# Fitting a helical minibinder to holo-[acyl-carrier-protein] synthase

A protein surface that mixes aromatic rings with charged side chains poses an awkward chemical problem. Covering the rings means pushing water away, while the neighbouring charges need either water or an oppositely charged partner. This site on holo-[acyl-carrier-protein] synthase was such a surface, with phenylalanines and a tryptophan lying among arginines, lysines and acidic residues.

The target sequence: MIVGIGIDLAEVERYRFDDAARARFARKVYTEEEMAYAMRKRLWPERLAGFFAAKEAARKAFGHAIPWNAVGVSHERSGKPILRFYRDYERLLVERGVRTVHLTITHTATTAAAIVILEG

The starting minibinder, 69 residues long: RNAFLESLSDEDRRAIRYYSRALNDMADEGGRDVVRELARLLNAVTTQAQVDELIDRMIDVYIAMRRSW

Backbone model:
Amino acid sequence: MIVGIGIDLAEVERYRFDDAARARFARKVYTEEEMAYAMRKRLWPERLAGFFAAKEAARKAFGHAIPWNAVGVSHERSGKPILRFYRDYERLLVERGVRTVHLTITHTATTAAAIVILEG
Amino acid sequence: RNAFLESLSDEDRRAIRYYSRALNDMADEGGRDVVRELARLLNAVTTQAQVDELIDRMIDVYIAMRRSW
Repeated sequence: MIVGIGIDLAEVERYRFDDAARARFARKVYTEEEMAYAMRKRLWPERLAGFFAAKEAARKAFGHAIPWNAVGVSHERSGKPILRFYRDYERLLVERGVRTVHLTITHTATTAAAIVILEG
Repeated sequence: RNAFLESLSDEDRRAIRYYSRALNDMADEGGRDVVRELARLLNAVTTQAQVDELIDRMIDVYIAMRRSW
């Protein structure tokens, strides 16, 4: 049963920060794991846009404000993106009957998109 | 001009410049009042705590201007 669903689009250009702006934005928005992953990539703005879209889609699917860095993107060995929830938010998902969190992310040179489905 | 702003670290100065430009570029007619208010607040800061809060608010507005439903 679908407990929640969310989608978001993020314009890649808005994540093409200079170093100072990136540092301040990341402190508020991204986990250390997300930043470490993105900064290893030549196309890191596309990655940051995709991660933001994933976090926003998760917040929409959950239906409540989740601190930006209390939900984040990790990757399986295969490279498949997955969502992780931190602090009390993993427990809150379980309490809402969520058994499985689905994430997919895609992007073009200009737009990143993410879909999150909470399945119970 | 706010003389306190001349005492800011290079990192803070660059971040403020970046977000100020970005918000001005992104604002439509509905967003111009918010951008003007942030500019007024910037010209009024006198402590590092106020600067930190202002940059945080600029980022919040930046995020809000990008959201869709």

All structures and outcomes here came from computation, and none was measured in an experiment.

The binder met the target with two helices. From helix 2, Y18 and Y19 lay against target F17 and A21. From helix 4, I59, Y62 and I63 gathered around target F25. Salt bridges joined binder D12 and D52 to target R24, binder D60 to target K28, and binder R67 to target E56. Each trial mutated the working design, meaning the best one so far, and was compared with it.

## Helix 4 and the aromatic patch

Trial 1, Y62M, probably left the binder holding the target less tightly, according to the prediction. The tyrosine had rested against target F17 and F25 and hydrogen-bonded to the backbone of target R14. Methionine kept only the F25 contact, and binder Y19 also lost touch with F17. A flexible chain seemed a poor substitute for a broad ring with a hydroxyl.

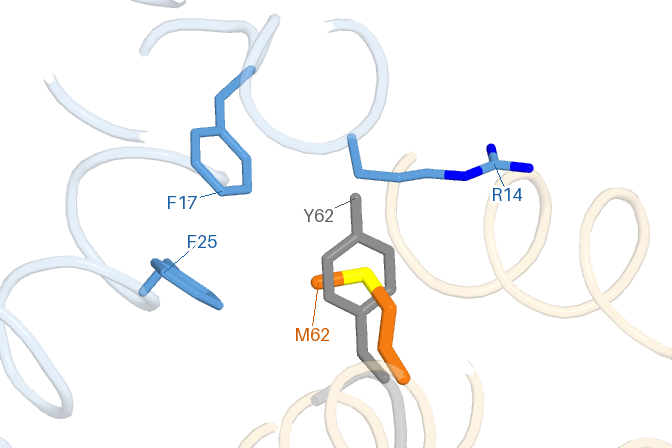
Y62M beside target R14, F17 and F25, with the old side chain in gray, the new one in orange and target residues in blue. Here and below, any dashes link polar atoms that lie close in one sampled model; only those that persist from model to model count as bonds in the text.

In trial 2, I63K made for a much weaker predicted binder. The isoleucine had nestled among target F25, F52 and W68, whereas the lysine variant could not be placed reliably on the target. The likely cause was the cost of drawing a charged amine out of water into a hydrophobic cluster.

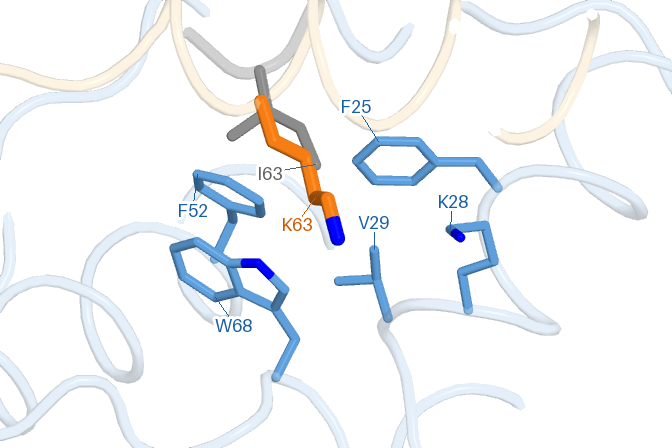
I63K with target F25, K28, V29, F52 and W68.

Trial 3 combined I59L and I63V, and the model said they greatly weakened the interface. Leucine 59 still reached target R24 and K28 but lost F25, while the shorter valine 63 kept target F25 and W68 but lost F52. Both positions stayed hydrophobic, which suggested that shape mattered too, although neither mutation was tested alone.

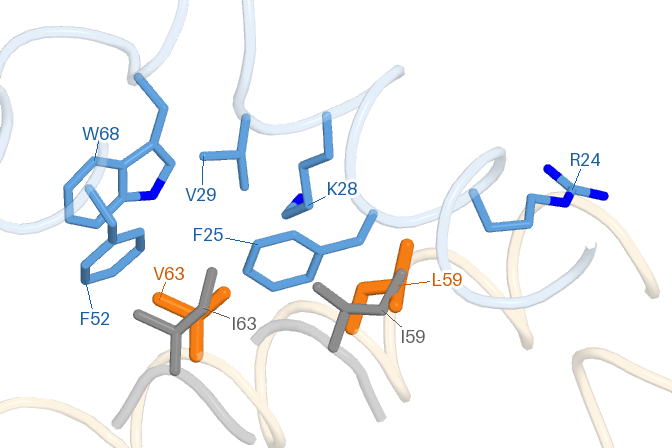
I59L and I63V with target R24, F25, K28, V29, F52 and W68.

## Around the target's loop and its flanking helices

Y18R, in trial 4, was predicted to leave the binder attached far less tightly. The tyrosine had covered target F17 and A21, and arginine retained only A21. Losing the contact between aromatic rings was a plausible cause, and new polar contacts from binder Y62 and R66 did not compensate.

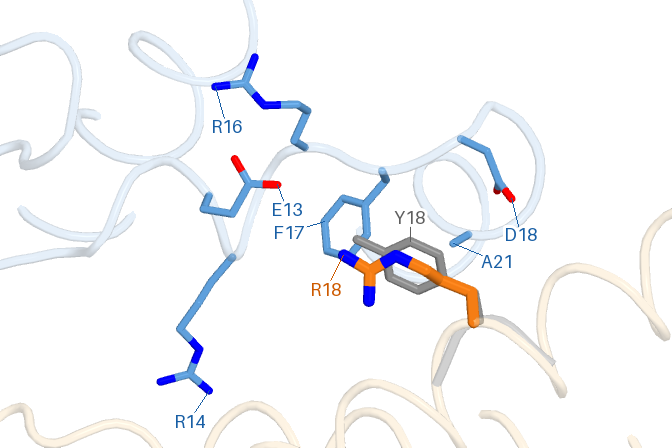
Y18R near target R16, F17, D18 and A21.

Trial 5 brought R14E and M26R to helix 2 and gave about an equally good predicted binder. Binder position 14 gave up its contact with target A20 and put a negative charge near target D18. The new R26 formed a salt bridge with target E11 but also lay against the positive target R14. Gains and penalties may have cancelled, or all may have been small, and the pair was not kept.

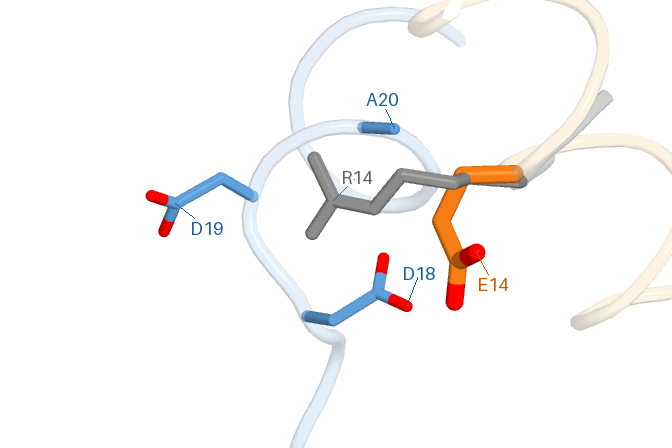
The binder's R14E mutation beside target D18, D19 and A20.

For trial 6, Y62F with R66D, the model reported a weaker interface. Phenylalanine preserved the contacts with target F17 and F25 but had no hydroxyl for the backbone hydrogen bond. Aspartate 66 lost arginine's hydrogen bond to the backbone of target E11, while gaining a salt bridge with target R14 and a hydrogen bond to target Y15. These attractive new contacts were not enough, and the loss could not be assigned to either mutation.

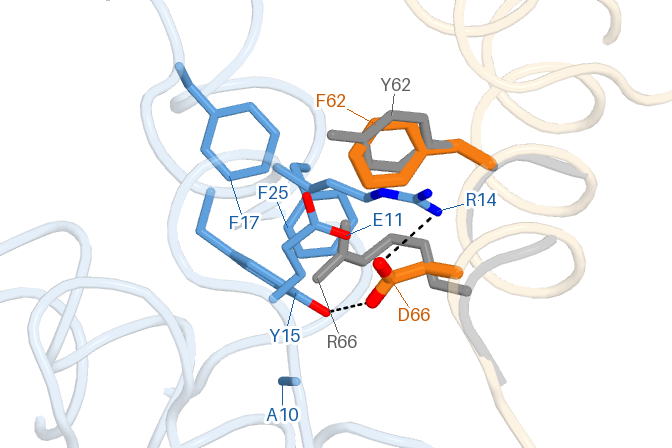
Y62F and R66D with target E11, R14, Y15, F17 and F25.

Trial 7, I59Y, probably left the binder gripping far less tightly, going by the model. Isoleucine had fitted against target R24, F25 and K28, and with tyrosine no dependable bound arrangement emerged. The large ring may simply have needed more room than lay between the helices.

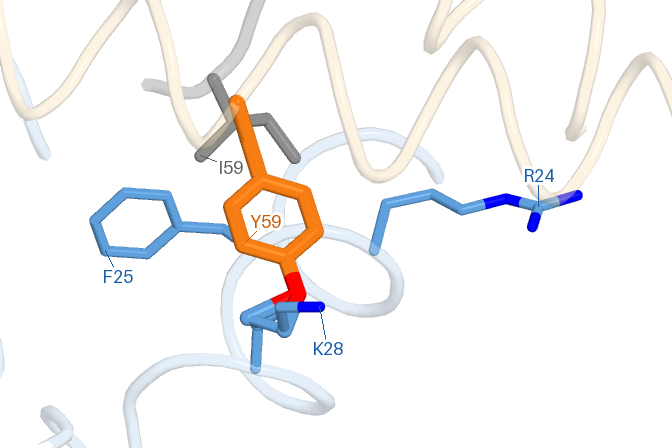
I59Y with target R24, F25 and K28.

In trial 8, the binder mutation R14K left a design expected to bind about equally well. Lysine kept the positive charge but only grazed target A20, where arginine had made fuller contact. Together with trial 5, this suggested that the contact contributed little. The working design kept its arginine.

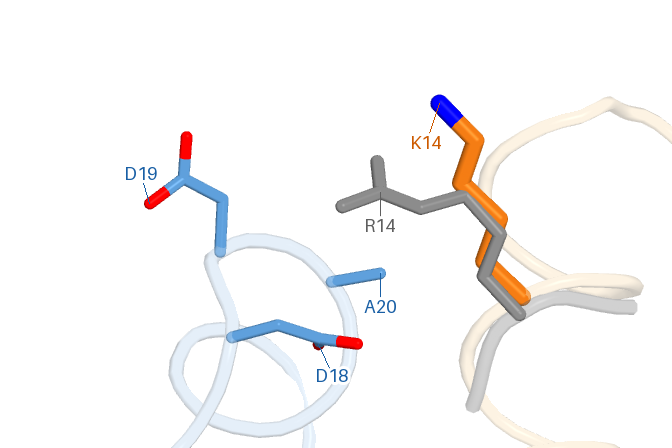
The binder's R14K mutation beside target D18, D19 and A20.

Trial 9 paired Y18E with S68Q, and the modelled interface weakened sharply. Glutamate 18 hydrogen-bonded to the backbone of target D18, but it lost target F17 and brought its charge close to that of D18. Glutamine 68 merely brushed the target. The resemblance to trial 4 pointed toward the missing ring, though the pairing left that unproven.

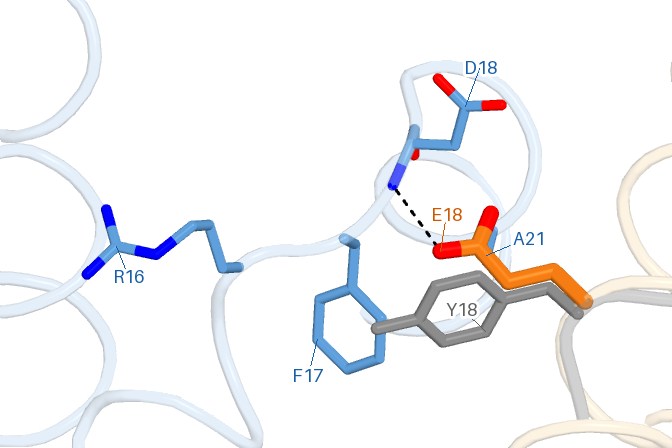
Y18E with target R16, F17, D18 and A21.

## The end of helix 4 and the tail

Trial 10, S68N, probably left the binder holding on about as tightly, by the model's estimate. Serine had only skimmed target K60, whereas asparagine made hydrogen bonds involving the backbone with target L9 and K60. Binder R66 also gained a salt bridge with target D8 and no longer held its charge near target R14. These contacts brought no clear benefit, perhaps because water competes well for polar groups at an edge, and the mutation was dropped.

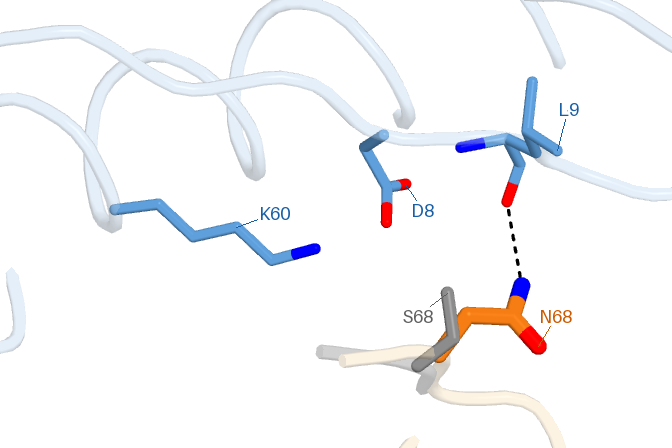
S68N near target D8, L9 and K60.

In trial 11, I59E and D60A produced a much weaker binder in the prediction, with no trustworthy placement on the target. The pair put a charge where isoleucine had touched target F25 and removed the aspartate that had paired with target K28. Either could have done the damage, and the nearby positive charges on the target did not rescue the variant.

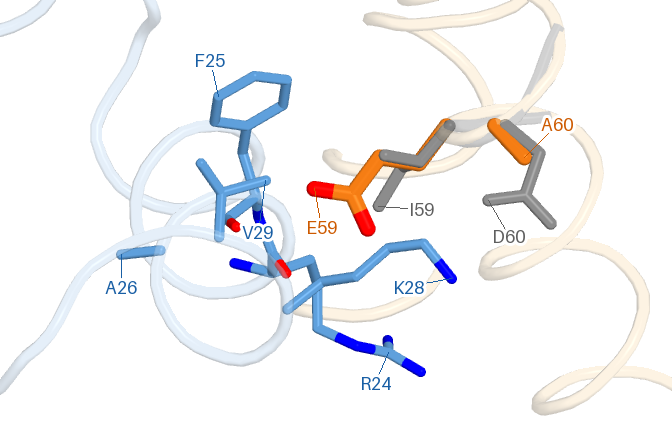
I59E and D60A, laid onto the earlier design's pose, with target R24, F25, A26, K28 and V29.

Trial 12 was R66V, and the model said it strengthened the interface. Arginine had hydrogen-bonded to the backbone of target E11, but had also held a positive charge beside target R14. Valine gave up that bond and kept the R14 contact without the repulsion.

Charge relief may have been only part of the explanation, since the variants in trials 1, 6 and 10 had also escaped that repulsion without improving. A compact nonpolar group plausibly suited the hydrocarbon stretch of the target arginine. R66V became part of the working design.

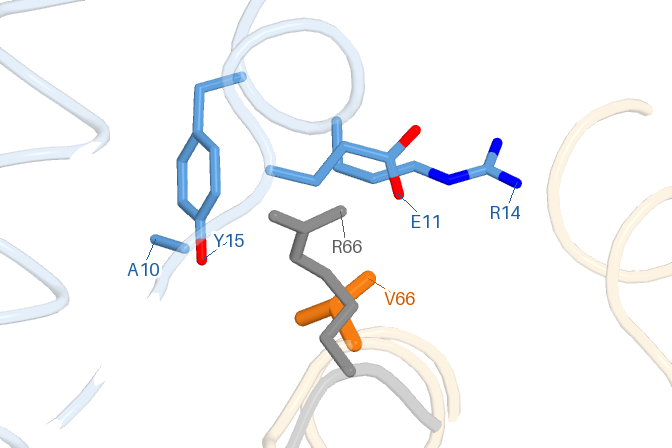
R66V with target A10, E11, R14 and Y15.

R67W, in trial 13, was predicted to leave this new working design bound less tightly. Arginine 67 had lain against target F52 and W68 and formed a salt bridge with target E56, despite the nearby positive charge of target R59. Tryptophan settled against target E56 and K60 instead. Adding a ring had thus cost both the aromatic contacts and the salt bridge, which likely explained the decline.

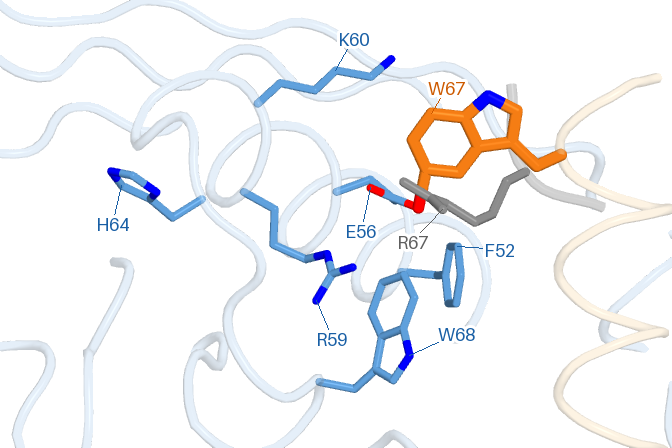
R67W with target F52, E56, R59, K60, H64 and W68.

## Across the faces of both helices

Trial 14 joined Y18F to Y62E and left a far weaker computed binder. Phenylalanine 18 kept the contacts with target F17 and A21. Glutamate 62 gained a salt bridge with target R14 but lost the backbone hydrogen bond and the contacts with target F17 and F25. A salt bridge between binder D56 and target R24 also disappeared. Position 62 looked the likelier cause, in line with trial 1, though it was not isolated here.

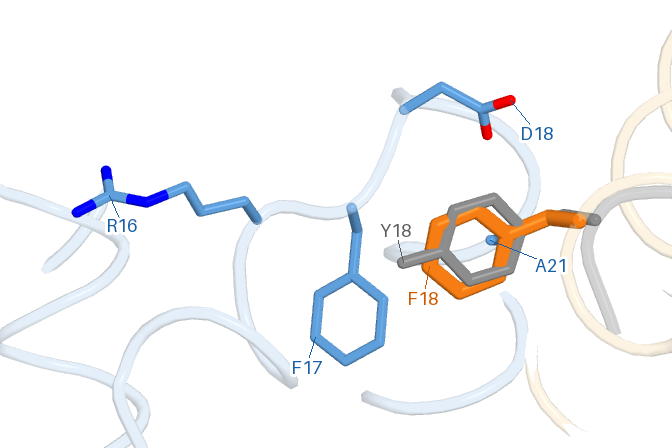
Y18F with target R16, F17, D18 and A21.

In trial 15, A15D and I55Y severely weakened the modelled interface. Alanine 15 had sat against target A20 and isoleucine 55 against target R24, and the variant had no convincing bound position. A charge in the first spot or extra bulk in the second could have disrupted the fit, but there were no new contacts to distinguish these possibilities.

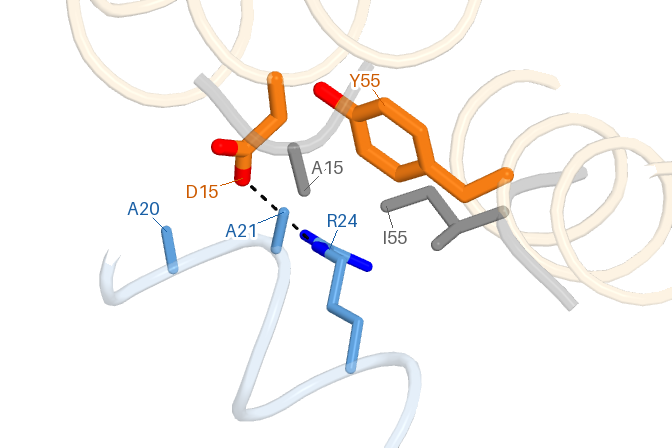
A15D and I55Y with target A20, A21 and R24.

Trial 16, R67H with W69Q, probably left binding about as tight, the prediction suggested. Histidine 67 touched target F52 and E56, losing the salt bridge and the contact with target W68 but also the repulsion from target R59. Glutamine 69 made glancing contact with target R14, where tryptophan had had no steady partner. Keeping F52 may have helped this variant fare better than R67W. Neither mutation was carried forward.

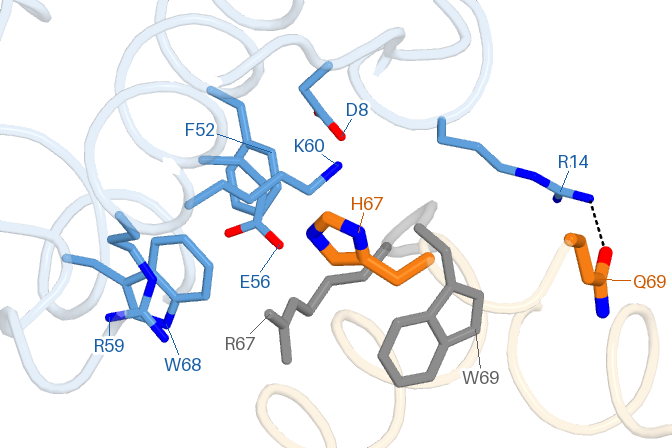
R67H and W69Q with target R14, F52, E56, R59 and W68.

In trial 17, I59V and W69R made for a stronger predicted binder. Valine retained the contacts with target R24, F25 and K28 despite having one carbon fewer. Elsewhere, binder D56 gained a salt bridge with target R27 and binder I63 reached target V29, as though the smaller side chain had let helix 4 settle more snugly.

Position 69 had no lasting target contact before or after. That made valine the easier explanation, but an effect of W69R could not be excluded. Both mutations joined R66V in the working design.

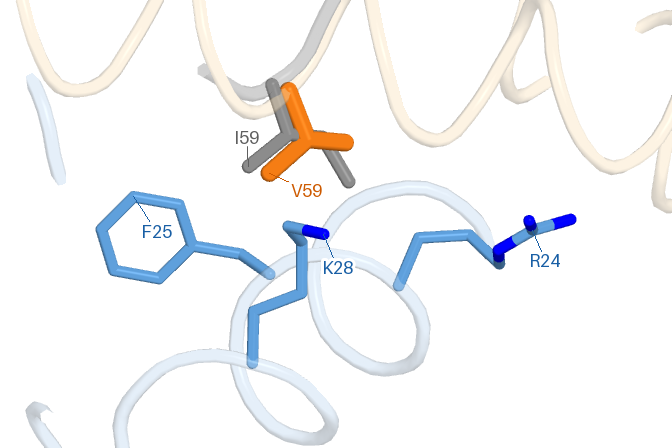
I59V with target R24, F25 and K28.

Trial 18 combined D56L and R67L, and the model said they greatly weakened the interface. Leucine 56 lost the salt bridges with target R24 and R27 and scarcely reached target K28, while binder D52 lost a backbone hydrogen bond with R24. Leucine 67 still lay against target F52, E56 and W68 but could not pair with the charge of E56. The lost ion pairs were the likely cause, with each mutation's share unknown, and both mutations were discarded.

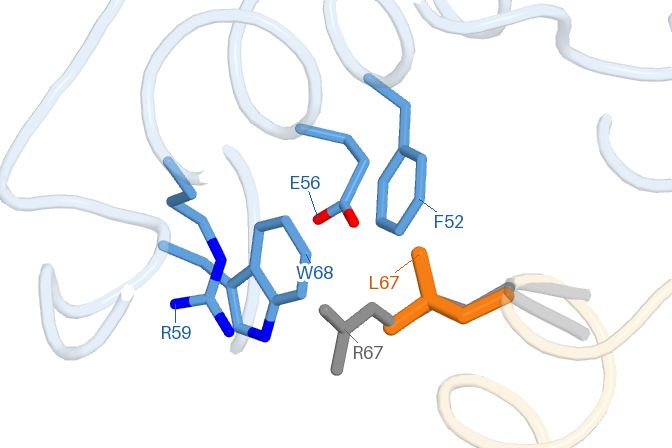
R67L with target F52, E56, R59 and W68.

## The interface as a whole

The best design overall carried I59V, R66V and W69R. It was predicted to bind better than the starting design, and its interface was modelled with confidence.

The final sequence: RNAFLESLSDEDRRAIRYYSRALNDMADEGGRDVVRELARLLNAVTTQAQVDELIDRMVDVYIAMVRSR

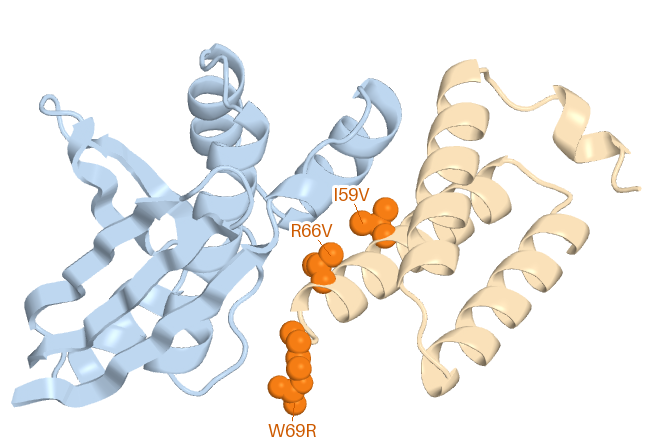
The final complex, with the target in pale blue, the binder in pale orange and the side chains changed by I59V, R66V and W69R as orange spheres.

The predictions favored a closely fitted hydrophobic centre on helix 4. Binder position 63 did best as isoleucine against target F25, F52 and W68, and position 59 as a compact, beta-branched residue, valine in the best design. Variants with a charge at either position, or a large ring at 59, fared very poorly. Tyrosines at binder positions 18 and 62 covered target F17, with Y62 adding a hydrogen bond to the target backbone, and every variant lacking either ring did worse.

Around that centre, the predictions favored matching the local charge: aspartates at binder positions 56 and 60 facing target R24, R27 and K28, and a small nonpolar residue at 66 beside target R14. Binder position 67 suited a polar side chain that reached both target F52 and E56, as arginine and histidine did, while binder positions 14 and 68 tolerated some change. The changes to avoid were charging or crowding the centre, removing the rings over target F17, and trading the surrounding salt bridges for hydrophobic side chains.